The target was a bacterial stage 0 sporulation protein A homolog, or possibly one domain of it: MKKILIVDDEVNNRLLLEEILEDFKERDVEILLAEDGKQALDIIKREMPSLVFLDIMMPTINGYEVCNIVKKELKLQGIYIVLLTAKGREDDKYRGRQVMCDKYITKPFHFNEVLAIAENVLGIKIL

The starting design was a 64-residue minibinder: MKSAADRALERLAEKARAERYSPSERERIFRLYLFLFLYMKAAGEDVSDDEALYERYEERYRPR

Here is the predicted structure of the unmutated complex.
């Protein structure tokens, strides 16, 4: 069973992404939610999701730190990490590359962009 | 054919009308619908088919 993890400290943002990805649930995809970086790391270690949507701006452990831990410290480079940036913070591209994230997208998301990433990473086509 | 944006809004609207939810749960679902509509519009999604329903929901849940 393939798994997507959504990490965002804002409840509406988590629910928005879950709603965008709802059709994947009928394709044997489990959607997991985390509200902070610690929960995210615990879930990543336990569930080994194929795809992670990871908000950068979170208190205590931010998205850059989570990505760095997963990719560099835990060496789980097979987990596809998409960093979520705020509009107007384009220098986040450079920092994302320093922590070896796989892709970044800017809020607010275009639905087709999120769906295309998930389709490509999971090898599943949604109709 | 419906866009992914339209499908998401339609699902939330259906949830908001479902009798299995309490009035407070339905209000939260309606507020998520309103949030989603504005978010999608800001992202450049075509939400023109949903504008009339959004206006009804916004008016229903406008703060007093």

The site in question drew on two helical stretches of the target. One supplied N12, N13, L15, L16 and I20, along with the acidic E19, E22 and D23, and the other supplied F111, N112 and L115. The strand residue K107, the loop P108, F109 and H110, and the terminal I126 and L127 completed a surface that was part hydrophobic and part polar. All structures and changes in binding described here were computed, and none was confirmed by measurement.

The first variant carried Y39N, which put a small amide in place of an aromatic ring in the binder's second helix. The starting design could not be placed reliably on the target, so no partners could be assigned to the tyrosine. With Y39N, predicted binding was essentially unaffected. The variant's placement was just as uncertain, and the starting design remained the running best.

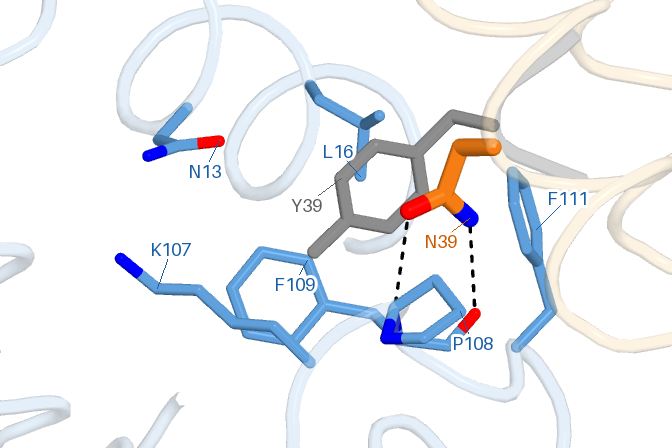
Binder mutation Y39N is shown with the old side chain in gray, the new one in orange, and target residues including L16, P108, F109 and F111 in blue. Each close-up shows one of several predicted models, with close polar atoms joined by dashes; the text follows the consensus of the predictions, so the two can differ.

A5M lengthened an alanine in the binder's first helix, likewise without known partners, into a flexible hydrophobic side chain. Applied to the running best, it was predicted to disfavor binding and was dropped. The methionine may have needed more room than was available, but with no settled model of the complex that is only a guess.

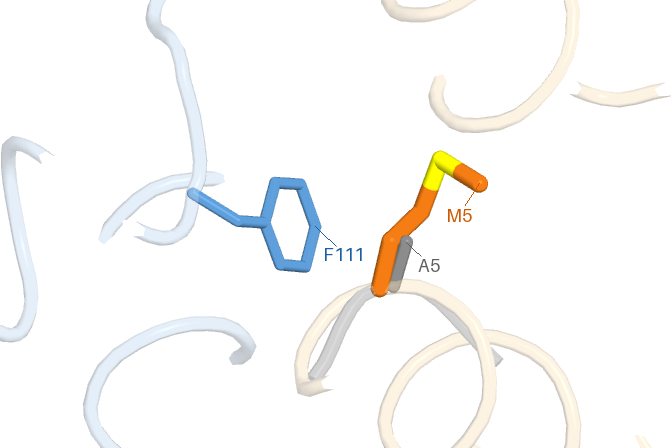
Binder mutation A5M is shown with target F111.

Y39I returned to the binder's tyrosine, its contacts still undefined, and substituted a branched aliphatic residue. Put simply, the binder was expected to stick less tightly. There were no trustworthy contacts to explain why. Since asparagine had been tolerated, loss of the ring alone seems an unlikely cause, and the branching of isoleucine close to the backbone may have mattered more.

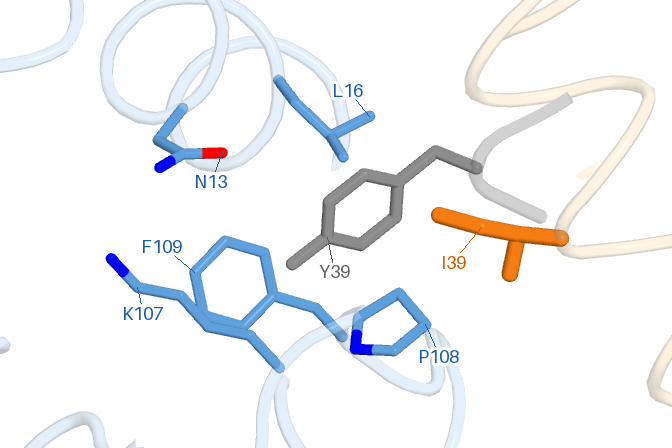
Binder mutation Y39I is shown with target N13, L16, K107, P108 and F109.

A43V added two methyl groups one turn further along the binder's second helix, at an alanine with no established contacts. Swapped into the running best, it did not appreciably alter computed binding. The binder still had no well-defined position on the target, and the mutation was not kept.

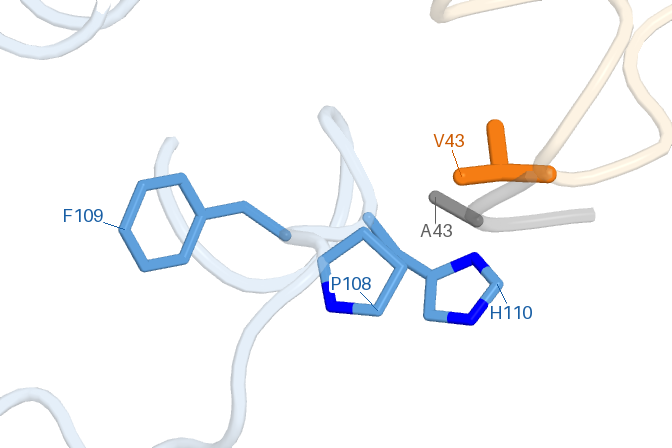
Binder mutation A43V is shown with target P108, F109 and H110.

G44H placed an imidazole on the adjoining loop glycine of the binder, whose relation to the target was also unknown. As for binding, the prediction stayed about the same. The complex remained unresolved, so little could be learned about what this loop position preferred.

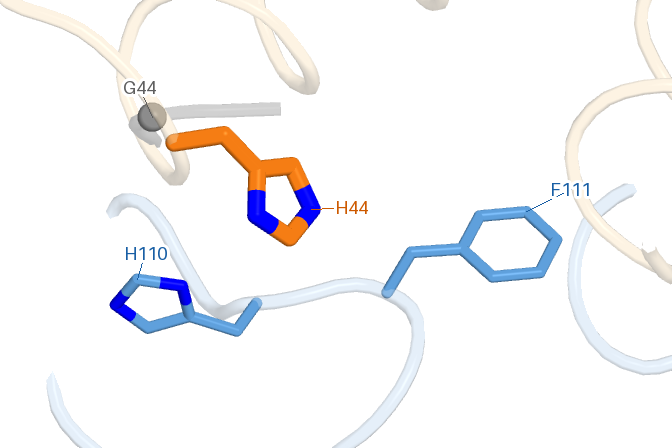
Binder mutation G44H is shown with target H110 and F111.

Y39F removed only the hydroxyl from the binder's tyrosine, for which no partner had yet emerged. Applied to the running best, it was modelled as binding-neutral. The docking stayed ambiguous, and nothing suggested that the hydroxyl mattered in this background.

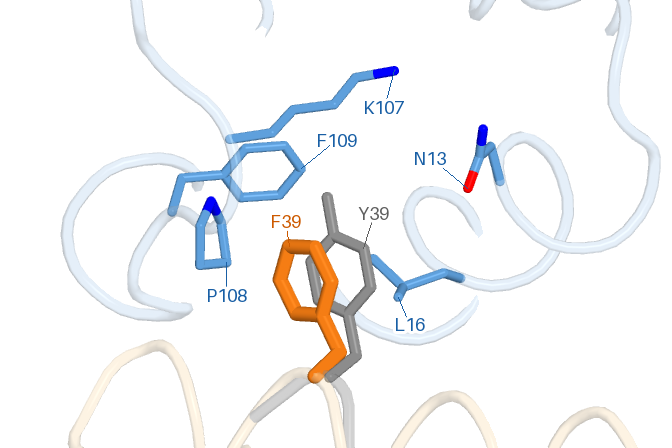
Binder mutation Y39F is shown with target N13, L16, K107, P108 and F109.

A43S gave the binder's alanine 43, still without assignable contacts, a small polar side chain. The variant was predicted to stick much as before. Like valine, serine failed to settle the binder on the target, which suggests that the obstacle lay elsewhere.

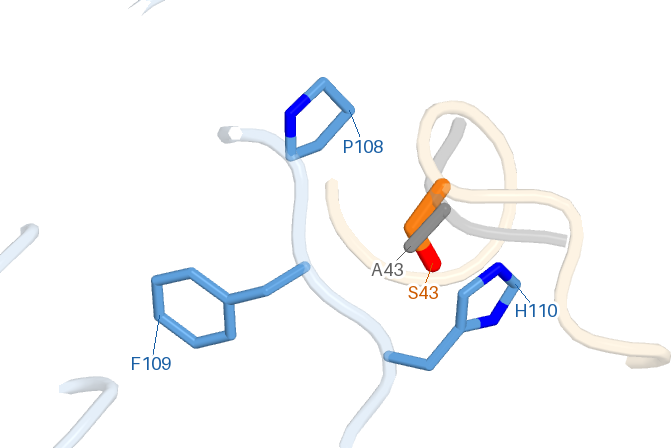
Binder mutation A43S is shown with target P108, F109 and H110.

E19P changed the binder's own E19, a loop residue between its first two helices with no identifiable target partner. Swapped into the running best, the proline left predicted binding about where it was. Proline restricts the backbone, but any stiffening of the loop did not produce a dependable complex.

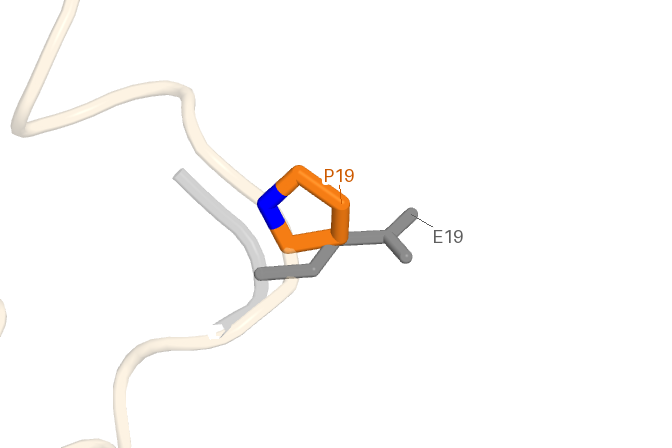
Binder mutation E19P is shown with no target residue near enough to draw.

M40A cut a long side chain in the binder's second helix back to a methyl group. What the methionine touched could not be said, as the running best was still the unplaced starting design. On this change, predicted binding improved greatly, and the variant became the running best. The binder now took up a well-defined position, with A40 resting against target F111. The likely reading is that methionine had been too large to let the helix approach that ring, whereas alanine left room for it.

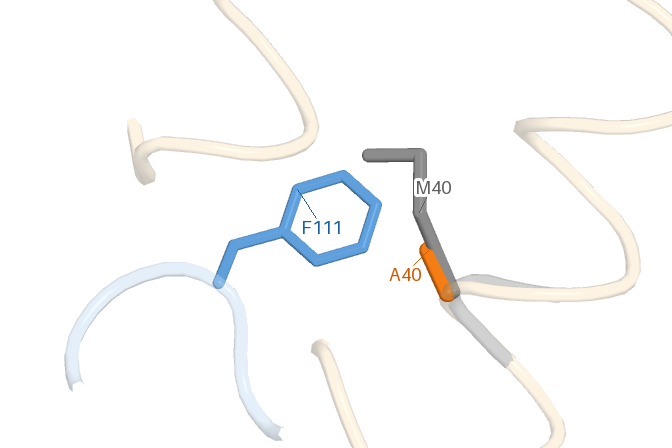
Binder mutation M40A is shown with target F111.

L36A, made on top of M40A, shortened a leucine one turn earlier in the same helix, where it lay against target E19 and F111. Applied to the running best, it favored binding in the prediction and was carried forward. The alanine only grazed target L16 and F111, but new contacts appeared on the binder's first helix. Binder A4 made a backbone hydrogen bond to target N112 and packed against L115, and binder R7 reached target L127. Removing bulk probably allowed the first helix to settle closer, a gain that would have outweighed the leucine's own packing.

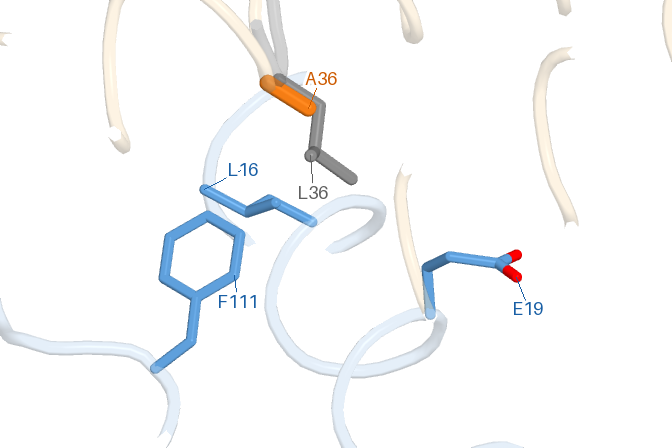
Binder mutation L36A is shown with target L16, E19 and F111.

F35A made the same kind of truncation at the neighboring binder position, whose ring had covered target N12, N13 and L16. Put simply, this binder was predicted to stick far less tightly, and the phenylalanine stayed. The alanine kept no consistent contact with the target. The ring seems to have supplied useful buried surface against the target helix, across a distance that a methyl group could not span.

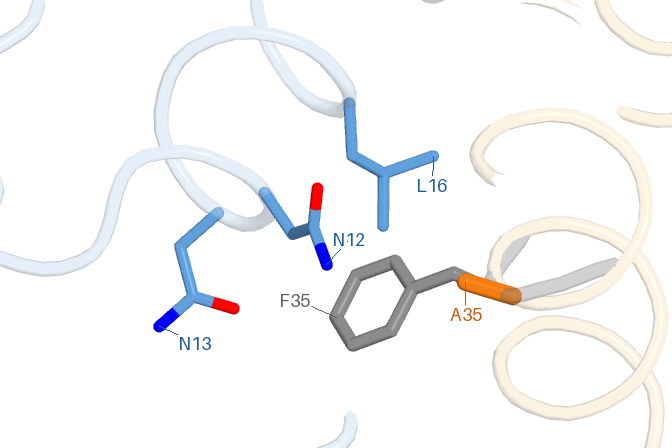
Binder mutation F35A is shown with target N12, N13 and L16.

Y39N was then tried in the design carrying M40A and L36A, where the tyrosine sat against target L16, P108, F109 and F111. Swapped into the running best, it made no real difference to computed binding and was not adopted. The asparagine retained contact with target L16 and P108 and formed a hydrogen bond to the backbone of F109, while binder A43 picked up target H110. These additions plausibly made up for the lost aromatic packing.

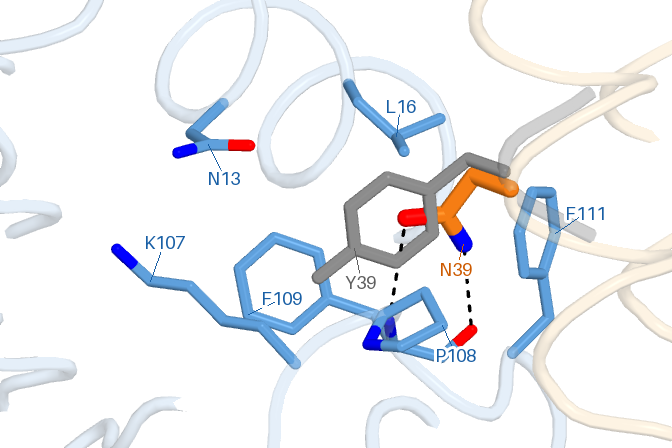
Binder mutation Y39N is shown with target residues including L16, P108, F109 and F111.

A8V enlarged an alanine in the binder's first helix that touched target F111. In this case predicted binding was about unchanged, so the alanine remained. The valine met target E19 and I20 as well as F111. There was apparently room for a slightly larger residue, though its extra packing may have been offset by valine's weaker preference for a helix.

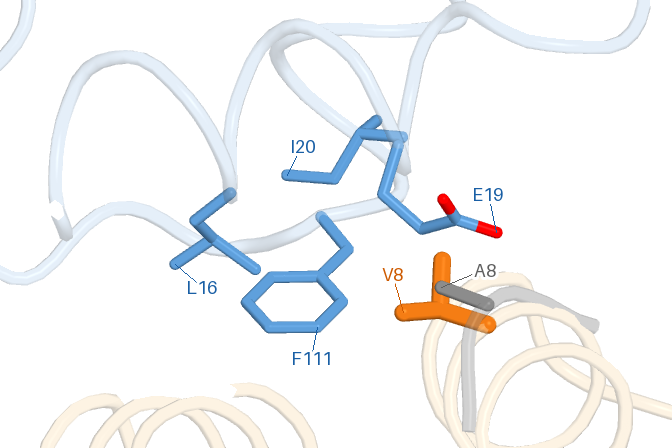
Binder mutation A8V is shown with target L16, E19, I20 and F111.

A43Y introduced a large aromatic residue at the end of the binder's second helix, where the alanine rested on target P108. Applied to the running best, it was predicted to disfavor binding strongly and was discarded. The tyrosine contacted target P108, F109 and H110 and hydrogen-bonded to the P108 backbone, but binder E45 lost its packing against target H110. The ring may have crowded this loop and displaced a better arrangement. The smaller valine and serine had been neutral here, which fits a size limit, although they were tested before the binder had a defined position.

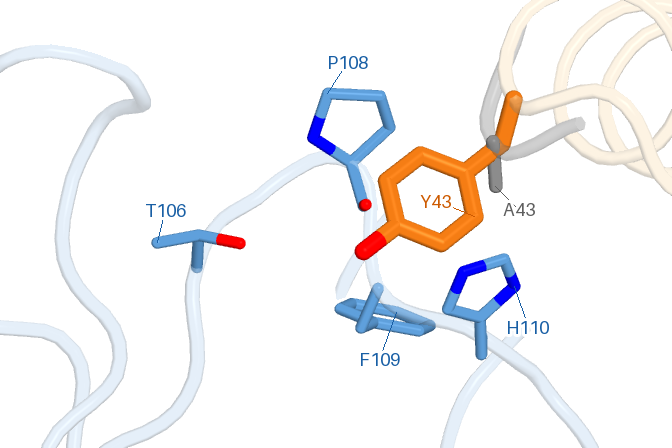
Binder mutation A43Y is shown with target T106, P108, F109 and H110.

E59A removed a negative charge from the binder's third helix, at a position with no lasting target contact. The binder was expected to stick just about as before, and the running best stood. The alanine did not engage the target either, as one would expect for a residue outside the interface.

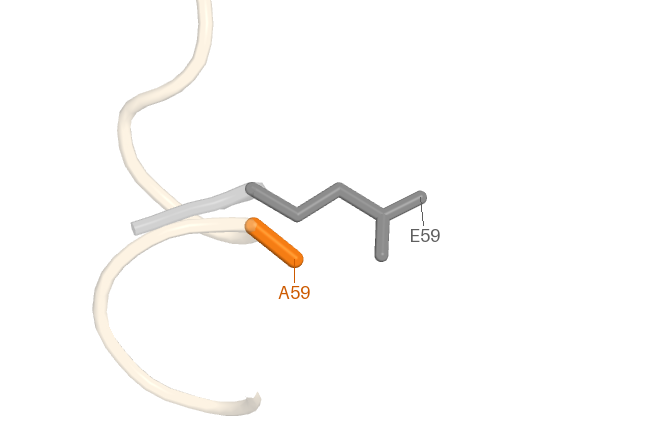
Binder mutation E59A is shown with no target residue near enough to draw.

S24E added a negative charge early in the binder's second helix, replacing a serine that had no regular partner on the target. Swapped into the running best, it did not noticeably alter modelled binding and was left out. The glutamate also found no partner, and was presumably too far from the target's acidic residues to be much repelled.

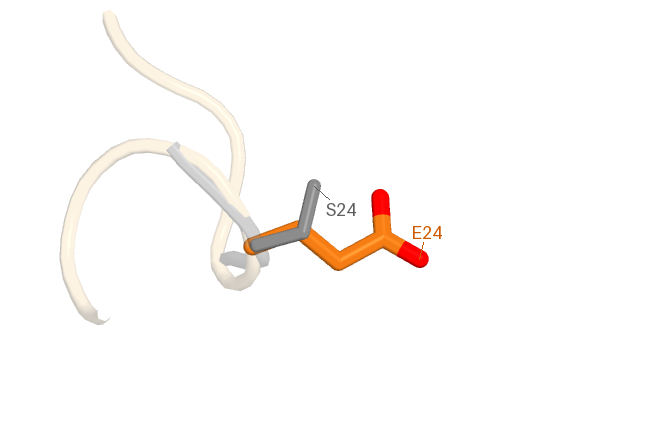
Binder mutation S24E is shown with no target residue in drawing range.

A40W put an indole in place of the binder methyl group that lay against target F111. Here predicted binding suffered badly, and the alanine was retained. The tryptophan reached target L16, I20 and F111, but binder A4 lost its hydrogen bond to target N112 and its packing against N112 and L115. The large ring probably acted as a wedge that lifted the first helix away. Both methionine and tryptophan thus fared far worse than alanine, pointing to a need for a small residue at this position.

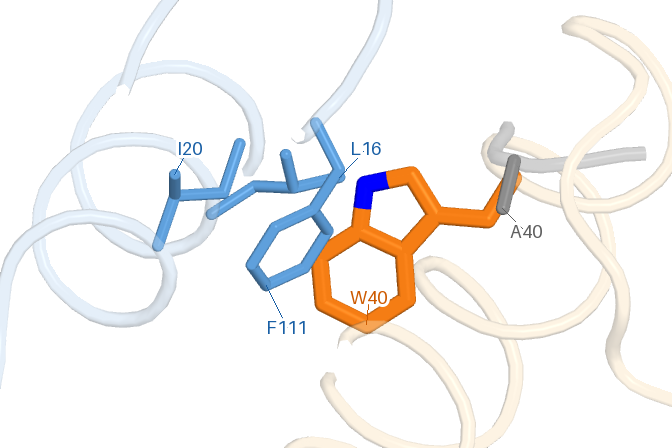
Binder mutation A40W is shown with target L16, I20 and F111.

L34I exchanged a leucine in the binder's second helix, which made no persistent contact with the target, for its isomer. Applied to the running best, it was computed to be binding-neutral and was not taken up. The isoleucine stayed out of the interface too. Although adjacent to binder F35 in sequence, it was presumably turned aside by the twist of the helix.

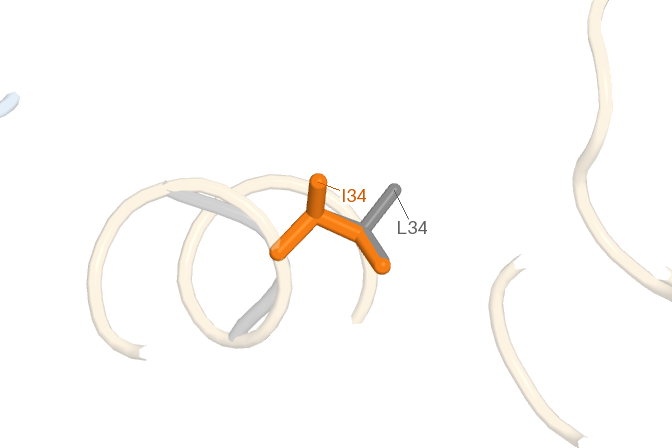
Binder mutation L34I is shown with no target residue close enough to include.

The best design overall carried M40A and L36A, had a confidently modelled interface, and was predicted to bind far better than the start: MKSAADRALERLAEKARAERYSPSERERIFRLYLFAFLYAKAAGEDVSDDEALYERYEERYRPR

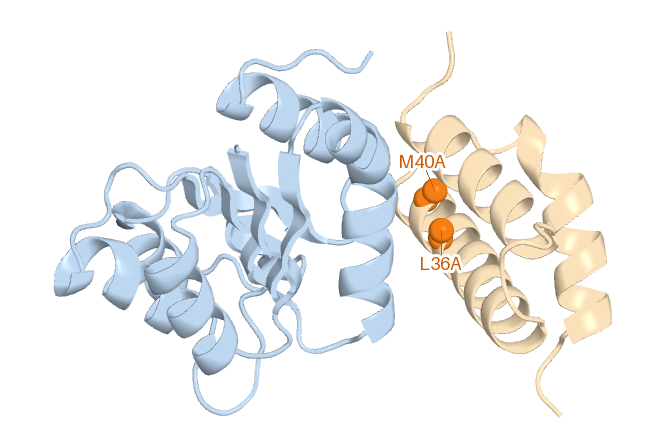
The whole final complex is shown with the target in pale blue, the binder in pale orange, and the side chains changed by L36A and M40A as orange spheres.

Taken together, the predictions favored a binder that made room for target F111 between two helices. Alanines at binder positions 4, 5, 8 and 40 surrounded that residue, with another at 36 just brushing it, and the A4 backbone came close enough to hydrogen-bond to target N112. Larger side chains belonged on the flanks. Binder F35 lay across target N12, N13 and L16 and could not be reduced to alanine without a large predicted loss, while binder L32 covered target L15. Position 39 accepted either a tyrosine for packing or an asparagine that bonded to the backbone of target F109.

At the rim, the modelled interface answered the target's acidic patch with basic residues. Binder R7 formed a salt bridge with target D23, binder R11 with E19 and D23, and binder K15 with E19 and E22. On the other side, binder E45 lay against target H110 and hydrogen-bonded to the backbone of F111. None of these binder residues was mutated, so their value is inferred from the structure alone.

What the predictions disfavored most was bulk at binder positions 40 and 43 and loss of the ring at 35. Methionine at 5 and isoleucine at 39 also fared worse, though only the poorly placed starting design was tested with them, and mutations away from the interface did little. A side chain that gained contacts of its own could cost the binder others elsewhere, so the favored design kept its residues small around target F111 and let both helices sit close to the surface.